Researcher: What surface does this minibinder cover on its target, a sigma-E family RNA polymerase sigma-70 factor from Asanoa?

Target: MDAETRRDFSAFVADRSAGLFRFAMGLTGQPQQAEDLLQSALAKAYRHWGRVRHGNPDAYLRQAMCREQIDWFRRPSWGRELPSERLPERRVGDGTATVDLRLALRDALARLGPKHRAVLVLRYLEDLPDDEIAALLGCRPATVRSLAARGLERLRVLCPELAPQLSEGAR

Starting binder: PTFEELVGQYTVLLPAIIEYDIYDYKNAKTPEAREKVRKAFLRKLEKVRKEFASKSGSAEMGKKITDAAREIFDELAAGI

The predicted pose of the binder on its target:
């Protein structure tokens, strides 16, 4: 890779790394895992940059992170295979409603099972079709729909303070 | 799932969509890019509205909760 192409990659990373990290945080629910996932995807994009730069490199990186996260779920590791343990209780925020809701949502996503979190992010935040999600996760579209339904119910249970603001007057 | 459970599920989901897309809206560099983000957000709300109506049988409640989400997004966007 020549110097001009390397500078182009560095400029892309400087411009997009914050948004890509936020996406990785959505997939992993944990900052250390999000950083590892992003760095792994960036290394892959760098190796193929001559080809990737002429397409949609942001989409390439998001797709690479999704595929890597699925492979991570299959790896024999203690983080994936450990016995269930209680997650830390969420803390009530300092009274800034928007900040409290953001923290509550982030904590709730982190407490979801990895497949539930990935499906919710891909289906509702990235707005991908179910057949594309199924291909990324290595499952059937019906499984995507089932994971989404269970993930939504789990999110509702984990983050009840989000519901009252939009459901006001529902009853 | 009961009607109440469905309402809860989708009202919790909508703040997630708002937070996700308002970030991209804030970081868009031109008015055209911001409008593209807003249009994508509205497409996500339409997906949610249709899905809720199909599962719950209530197009009216689906419209109510997604209209509320749109209003919140637009208020946050105006504060930028």
């Amino acid at each position: 890779m020549d110097a001009e192409t390397r500078r182009d990659f560095s400029a892309f990373v400087a411009d997009r790394s914050a948004g890509l990290f936020r996406f990785a945080m959505g997939l992993t629910g944990q900052p250390q895992q999000a950083e590892d996932l992003l760095q792994s995807a960036l290394a892959k994009a760098y190796r193929h940059w001559g080809r990737v730069r002429h397409g949609n490199p942001d989409a390439y990186l998001r797709q690479a992170m999704c595929r890597e996260q699925i492979d991570w779920f299959r790896r024999p590791s203690w983080g994936r295979e450990l016995p269930s343990e209680r997650l830390p209780e969420r803390r009530v925020g300092d009274g800034t409603a928007t900040v409290d809701l953001r923290l509550a949502l982030r904590d709730a996503l982190a407490r979801l099972g990895p497949k539930h979190r990935a499906v919710l992010v891909l289906r509702y935040l990235e707005d991908l079709p179910d057949d594309e999600i199924a291909a990324l996760l290595g499952c059937r579209p019906a499984t995507v729909r089932s994971l989404a339904a269970r993930g939504l119910e789990r999110l509702r249970v984990l983050c009840p303070e989000l519901a009252p603001q939009l459901s006001e007057g529902a009853r | 799932p009961t009607f109440e459970e469905l309402v809860g599920q989708y009202t919790v989901l909508l703040p997630a969509i708002i937070e996700y897309d308002i970030y991209d809206y804030k970081n868009a560099k031109t008015p055209e890019a911001r409008e593209k983000v807003r249009k994508a957000f509205l497409r996500k709300l339409e997906k949610v509205r249709k899905e809720f109506a199909s599962k719950s049988g209530s197009a009216e409640m689906g419209k109510k909760i997604t209209d509320a989400a749109r209003e919140i997004f637009d208020e946050l966007a105006a504060g930028i």

Modeller: A mostly helical, leucine-rich patch bordered by charged residues. The binder's first helix lies across it, flanked by helices 2 and 3. All structures and binding effects here are predictions, not experimental results. Residues numbered above 80 are the target's; lower numbers are the binder's unless stated. Each mutant is built on, and compared with, the reference, the best design so far.

Researcher: What about Y10I/K44L? Tyr10 in helix 1 touches Leu152; Lys44 in helix 2 touches Asp127 and hydrogen-bonds to the Leu125 backbone.

Modeller: The pair is predicted to be very harmful, leaving no reliable binding pose. Losing either the ring or the amine could be responsible.

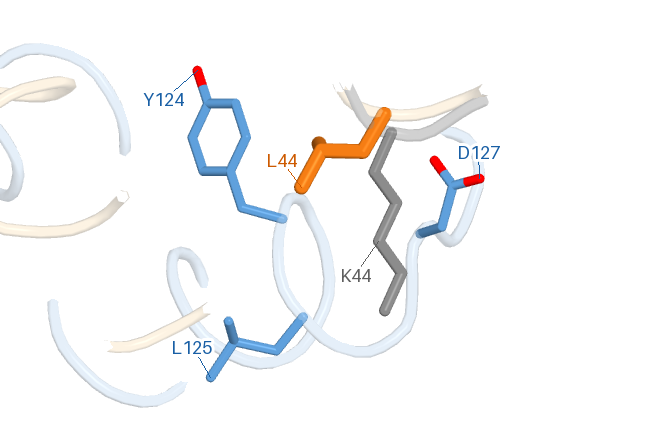
K44L, overlaid on the reference pose (old side chain gray, new orange), near target Tyr124, Leu125 and Asp127 (blue). In every panel, a dashed line is a polar contact in that particular model; some don't hold up in repeat predictions, and the text doesn't count them.

Researcher: And Y10L alone, against Leu152?

Modeller: Again predicted to be very harmful, with no dependable pose. Both aliphatic replacements fare badly, suggesting the larger aromatic ring matters.

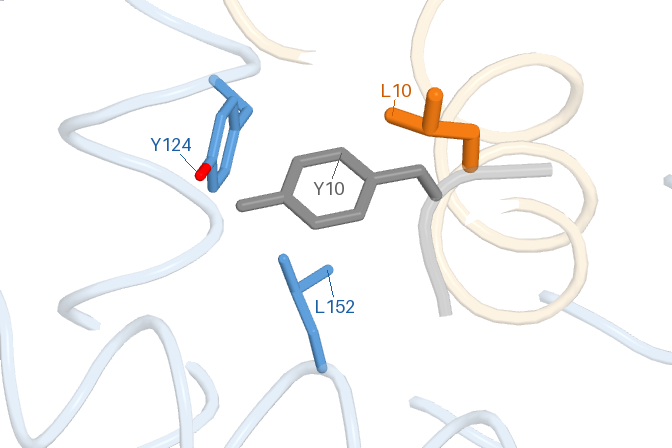
Y10L beside target Tyr124 and Leu152.

Researcher: Y20W/K64S? Tyr20 in helix 1 contacts target Arg22, Leu125 and Glu126; Lys64 in helix 3 hydrogen-bonds to the Gly169 backbone.

Modeller: This is predicted to be harmless, but no better, so the reference stays. Trp20 adds contact with target Phe23 and a hydrogen bond to the Leu125 backbone. Ser64 disengages, and Leu14 and Ile72 leave Leu166, perhaps cancelling those gains.

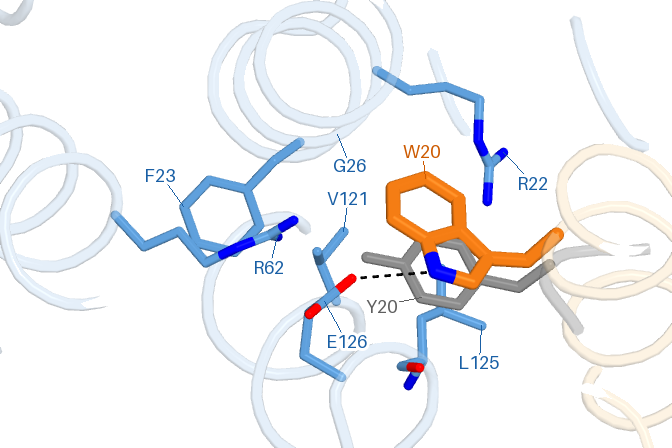
Y20W among target Arg22, Phe23, Leu125 and Glu126.

Researcher: Ile17 in helix 1 rests against Leu125. What does I17S do?

Modeller: It is predicted to be severely harmful. The binder cannot be placed reliably, probably because small, polar serine covers leucine poorly.

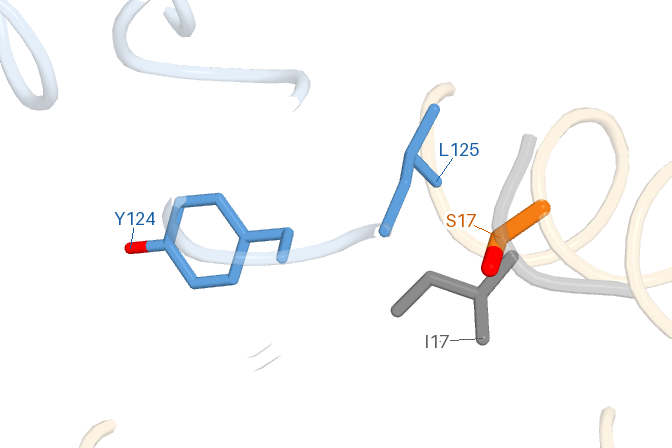
I17S, overlaid on the reference pose, near target Tyr124 and Leu125.

Researcher: E51K? Glu51 in helix 2 forms a salt bridge with Arg123 and a hydrogen bond with Tyr124.

Modeller: The reversal is predicted to be very harmful, and the pose becomes uncertain. Lysine would likely repel Arg123.

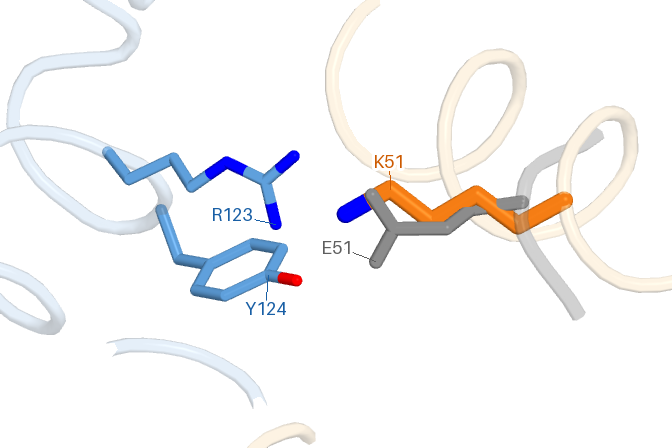
E51K, overlaid on the reference pose, near target Arg123 and Tyr124.

Researcher: A16Y/K64N? Ala16 in helix 1 touches Leu105, while Lys64 reaches Gly169.

Modeller: Predicted to be harmless, without displacing the reference. Tyr16 hydrogen-bonds to the Leu105 backbone and reaches Leu109 and Leu155, so there seems to be room. Asn64 lets go, and Val12 and Pro15 exchange some contacts, possibly offsetting that.

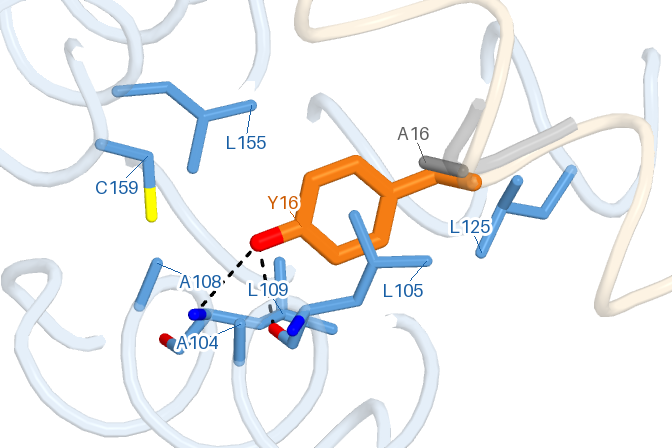
A16Y among target Leu105, Leu109 and Leu155.

Researcher: P15V/Y20L? Pro15 in helix 1 meets Leu162 and Leu166; Tyr20 meets target Arg22, Leu125 and Glu126.

Modeller: Together they are predicted to be very harmful, giving no trustworthy pose. Leucine cannot keep tyrosine's hydrogen bond to Glu126, though valine may share the blame.

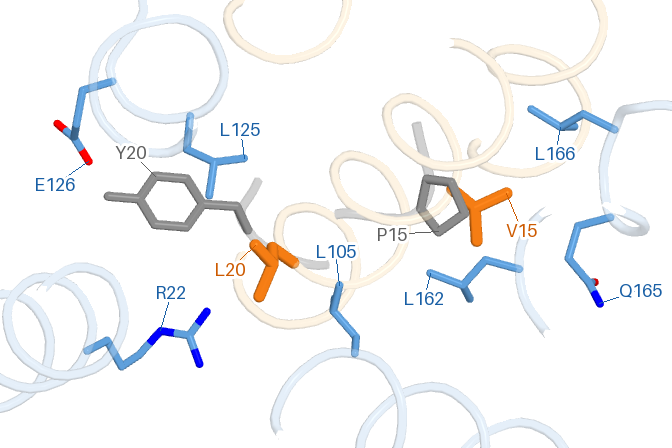
P15V/Y20L with target Arg22, Leu125, Glu126, Leu162 and Leu166.

Researcher: Leu14, also in helix 1, lies against Leu166. How does L14N fare?

Modeller: It is predicted to be strongly harmful. No clear pose emerges; a polar amide probably suits this hydrophobic spot badly.

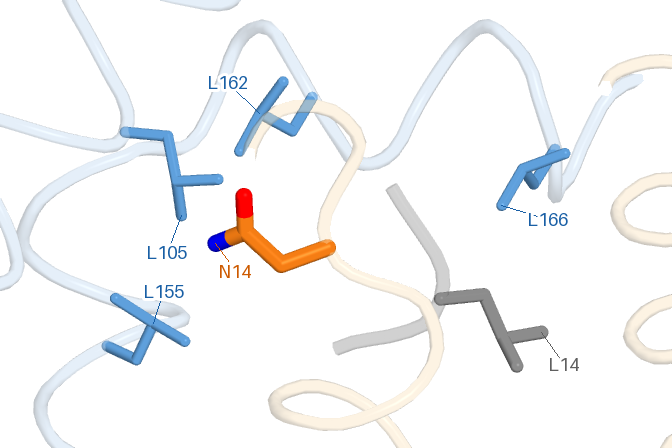
L14N, overlaid on the reference pose, near target Leu162 and Leu166.

Researcher: Q9N? Gln9 in helix 1 touches Leu152, Glu153 and Arg156, hydrogen-bonding to Glu153.

Modeller: That is predicted to be harmful. Asn9 keeps Leu152 but bonds to Arg156 instead, and Tyr10 moves from Leu152 to Tyr124. The shorter amide apparently cannot reach Glu153.

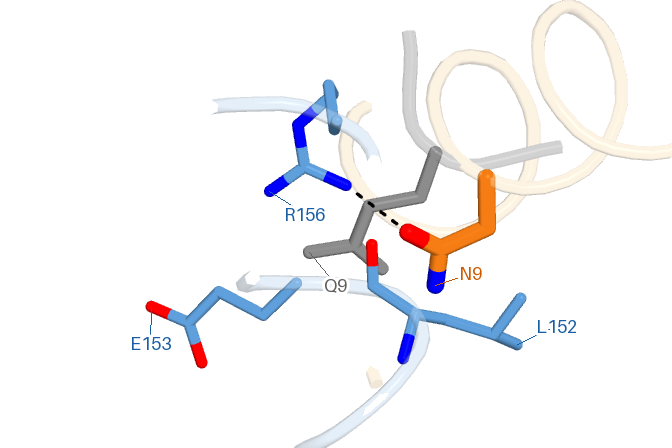
Q9N beside target Leu152, Glu153 and Arg156.

Researcher: Nearby Thr11 touches Leu166 and Ser167. What of T11I?

Modeller: It is predicted to be harmless, and the reference stands. Ile11 retains only Leu166, suggesting the hydroxyl is dispensable.

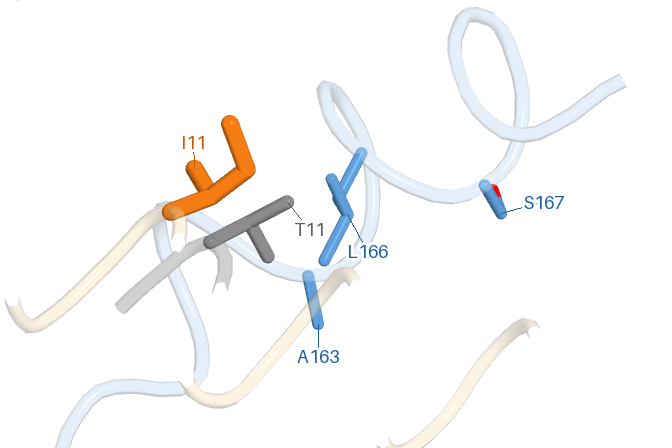
T11I beside target Ala163, Leu166 and Ser167.

Researcher: E4T/K64R? Glu4, early in helix 1, grazes Arg171; Lys64 bonds to Gly169.

Modeller: This mutant is predicted to be harmful. Neither new residue holds a contact, and packing on Arg156, Leu162 and Leu166 thins. Other mutants tolerate losing the Gly169 bond, so that alone is an unlikely cause.

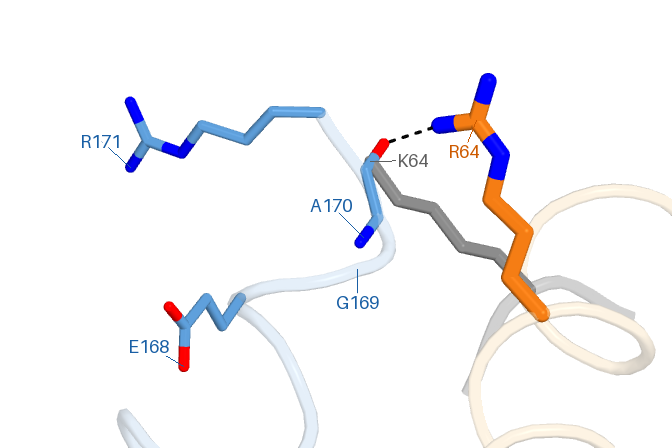
K64R near target Glu168, Gly169, Ala170 and Arg171.

Researcher: Lys55 in helix 2 only brushes Ala149. K55I?

Modeller: Predicted to be very harmful. Ile55 makes no lasting contact, the binder shifts, and Gln9 loses Glu153. The local contacts don't explain the shift.

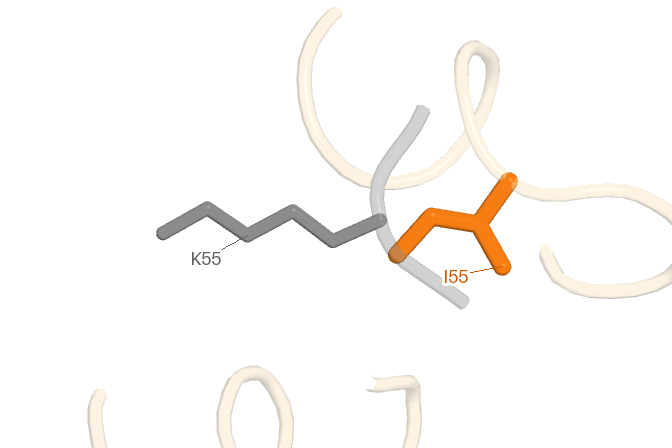
K55I, with the old binder overlaid on the new pose and no target residue close enough to draw.

Researcher: K44L/I72E? Lys44 meets Leu125 and Asp127; Ile72 in helix 3 touches Leu166.

Modeller: The combination is predicted to be severely harmful, with no settled pose. Losing a hydrogen bond or placing charge beside leucine could each contribute.

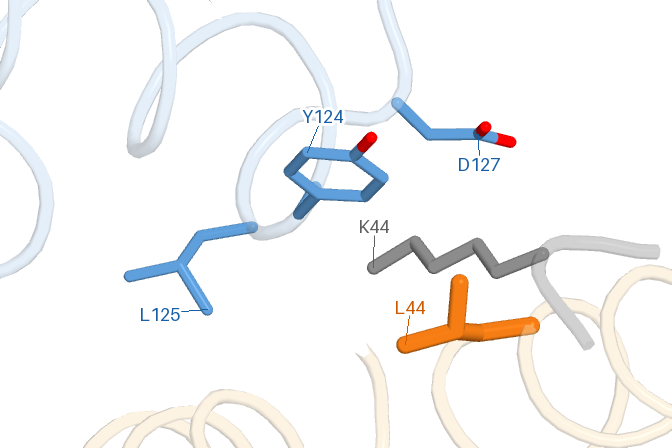
K44L near target Tyr124, Leu125 and Asp127.

Researcher: Leu13 in helix 1 sits against Tyr124 and Leu152. What about L13Y?

Modeller: Tyrosine is predicted to be very harmful there. The pose is unresolved, perhaps because the ring is too bulky.

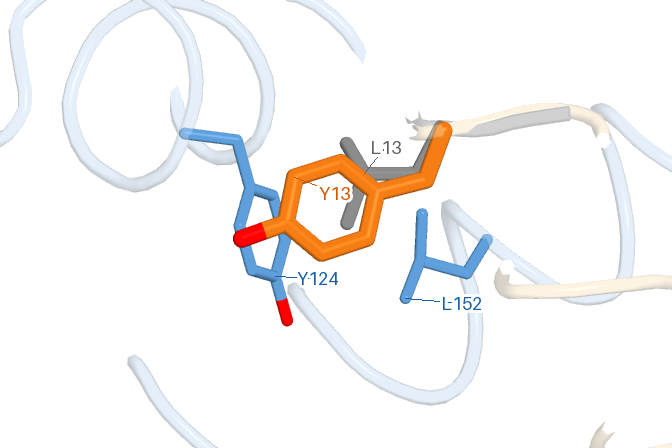
L13Y beside target Tyr124 and Leu152.

Researcher: Y23F? Tyr23, late in helix 1, leans on target Arg22.

Modeller: This is predicted to be helpful and becomes the reference. Binder Phe23 keeps that contact, while Thr11 gains a hydrogen bond to the Ala163 backbone. The ring seems sufficient, though why dropping the hydroxyl helps is unclear.

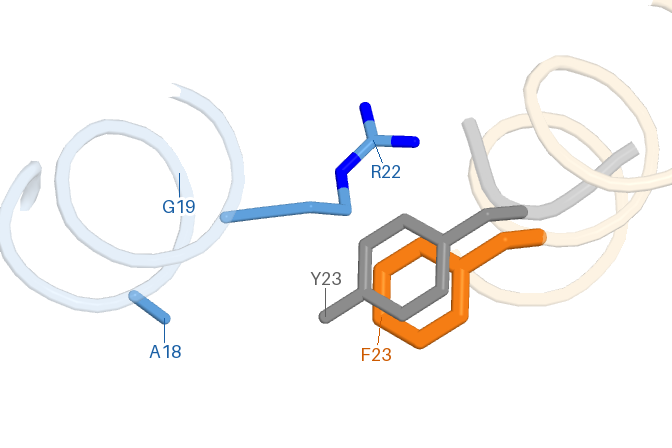
Y23F beside target Ala18, Gly19 and Arg22.

Researcher: L14K/F23H? Leu14 touches Leu166, and binder Phe23 touches target Arg22.

Modeller: They are predicted to be very harmful, leaving placement uncertain. Both substitutions add polarity at packing sites, and L14N suggests the first might suffice.

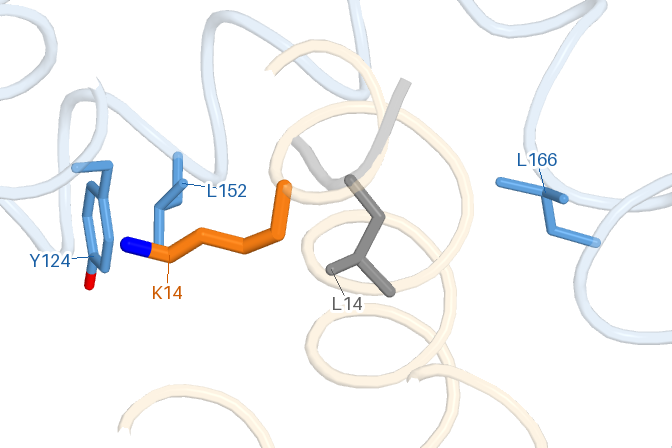
L14K, overlaid on the reference pose, near target Tyr124, Leu152 and Leu166.

Researcher: T11N/Y20W? Thr11 now contacts Ala163 and Leu166; Tyr20 still contacts target Arg22, Leu125 and Glu126.

Modeller: The pair is predicted to be helpful, and both join the reference. Asn11 keeps only Leu166. Trp20 adds target Phe23, Val121 and a hydrogen bond to the Leu125 backbone. Glu19 trades its Arg102 salt bridge for packing on Leu101 and Leu105. The larger ring may fill the site better, but Y20W/K64S is neutral, so neither substitution earns sole credit.

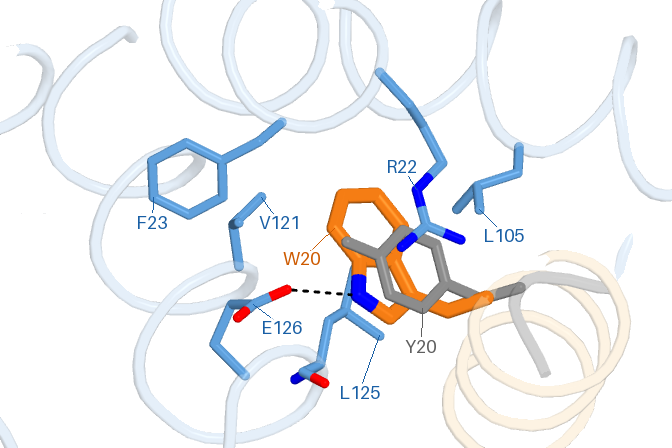
Y20W among target Arg22, Phe23, Val121, Leu125 and Glu126.

Researcher: I18E/A69F? Ile18 in helix 1 has no consistent target contact; Ala69 in helix 3 skims Leu166.

Modeller: This is predicted to be very harmful, without a credible pose. Target contacts offer little explanation; the charge or bulk might disturb the binder's own fold.

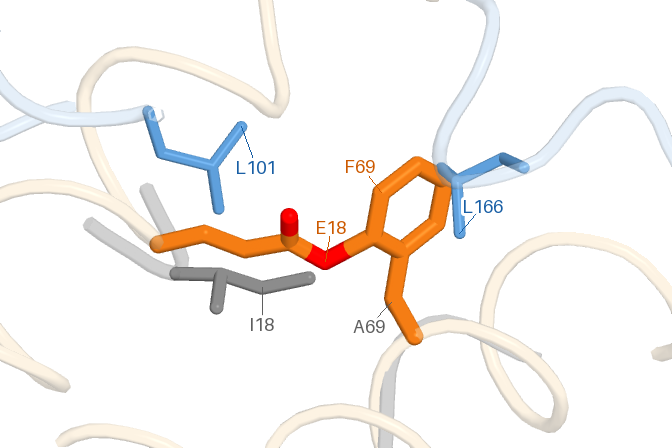
I18E/A69F, overlaid on the reference pose, near target Leu101 and Leu166.

Researcher: Which design is best overall?

Modeller: T11N/Y20W/Y23F, predicted to bind far better than the start, with a confidently modelled interface.

Final binder: PTFEELVGQYNVLLPAIIEWDIFDYKNAKTPEAREKVRKAFLRKLEKVRKEFASKSGSAEMGKKITDAAREIFDELAAGI

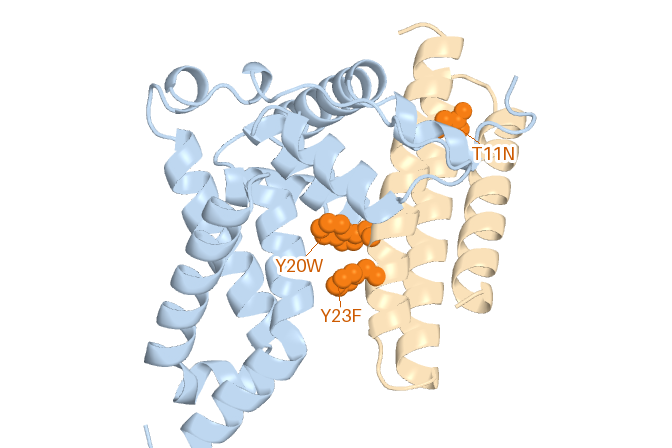
The final complex, target pale blue and binder pale orange, with the T11N/Y20W/Y23F side chains as orange spheres.

Researcher: What does this target want from a binder?

Modeller: The predictions favor a hydrophobic first helix: aromatic Tyr10 and compact Leu13 on Leu152, Leu14 on Leu166, and nonpolar Ile17, with Gln9 long enough to reach Glu153. Around target Arg22 they favor phenylalanine at binder position 23 and a large aromatic at 20, best as tryptophan accompanied by Asn11. In helix 2 they favor complementary charges: Glu51 facing Arg123 and probably Lys44 near Asp127.

Positions 11, 16 and 64 appear to tolerate some variation. The predictions disfavor polar residues at 14 or 17, aliphatic ones at 10, tyrosine at 13 and positive charge at 51. They also counsel care at 18, 55 and 69, where having little target contact does not make a substitution safe.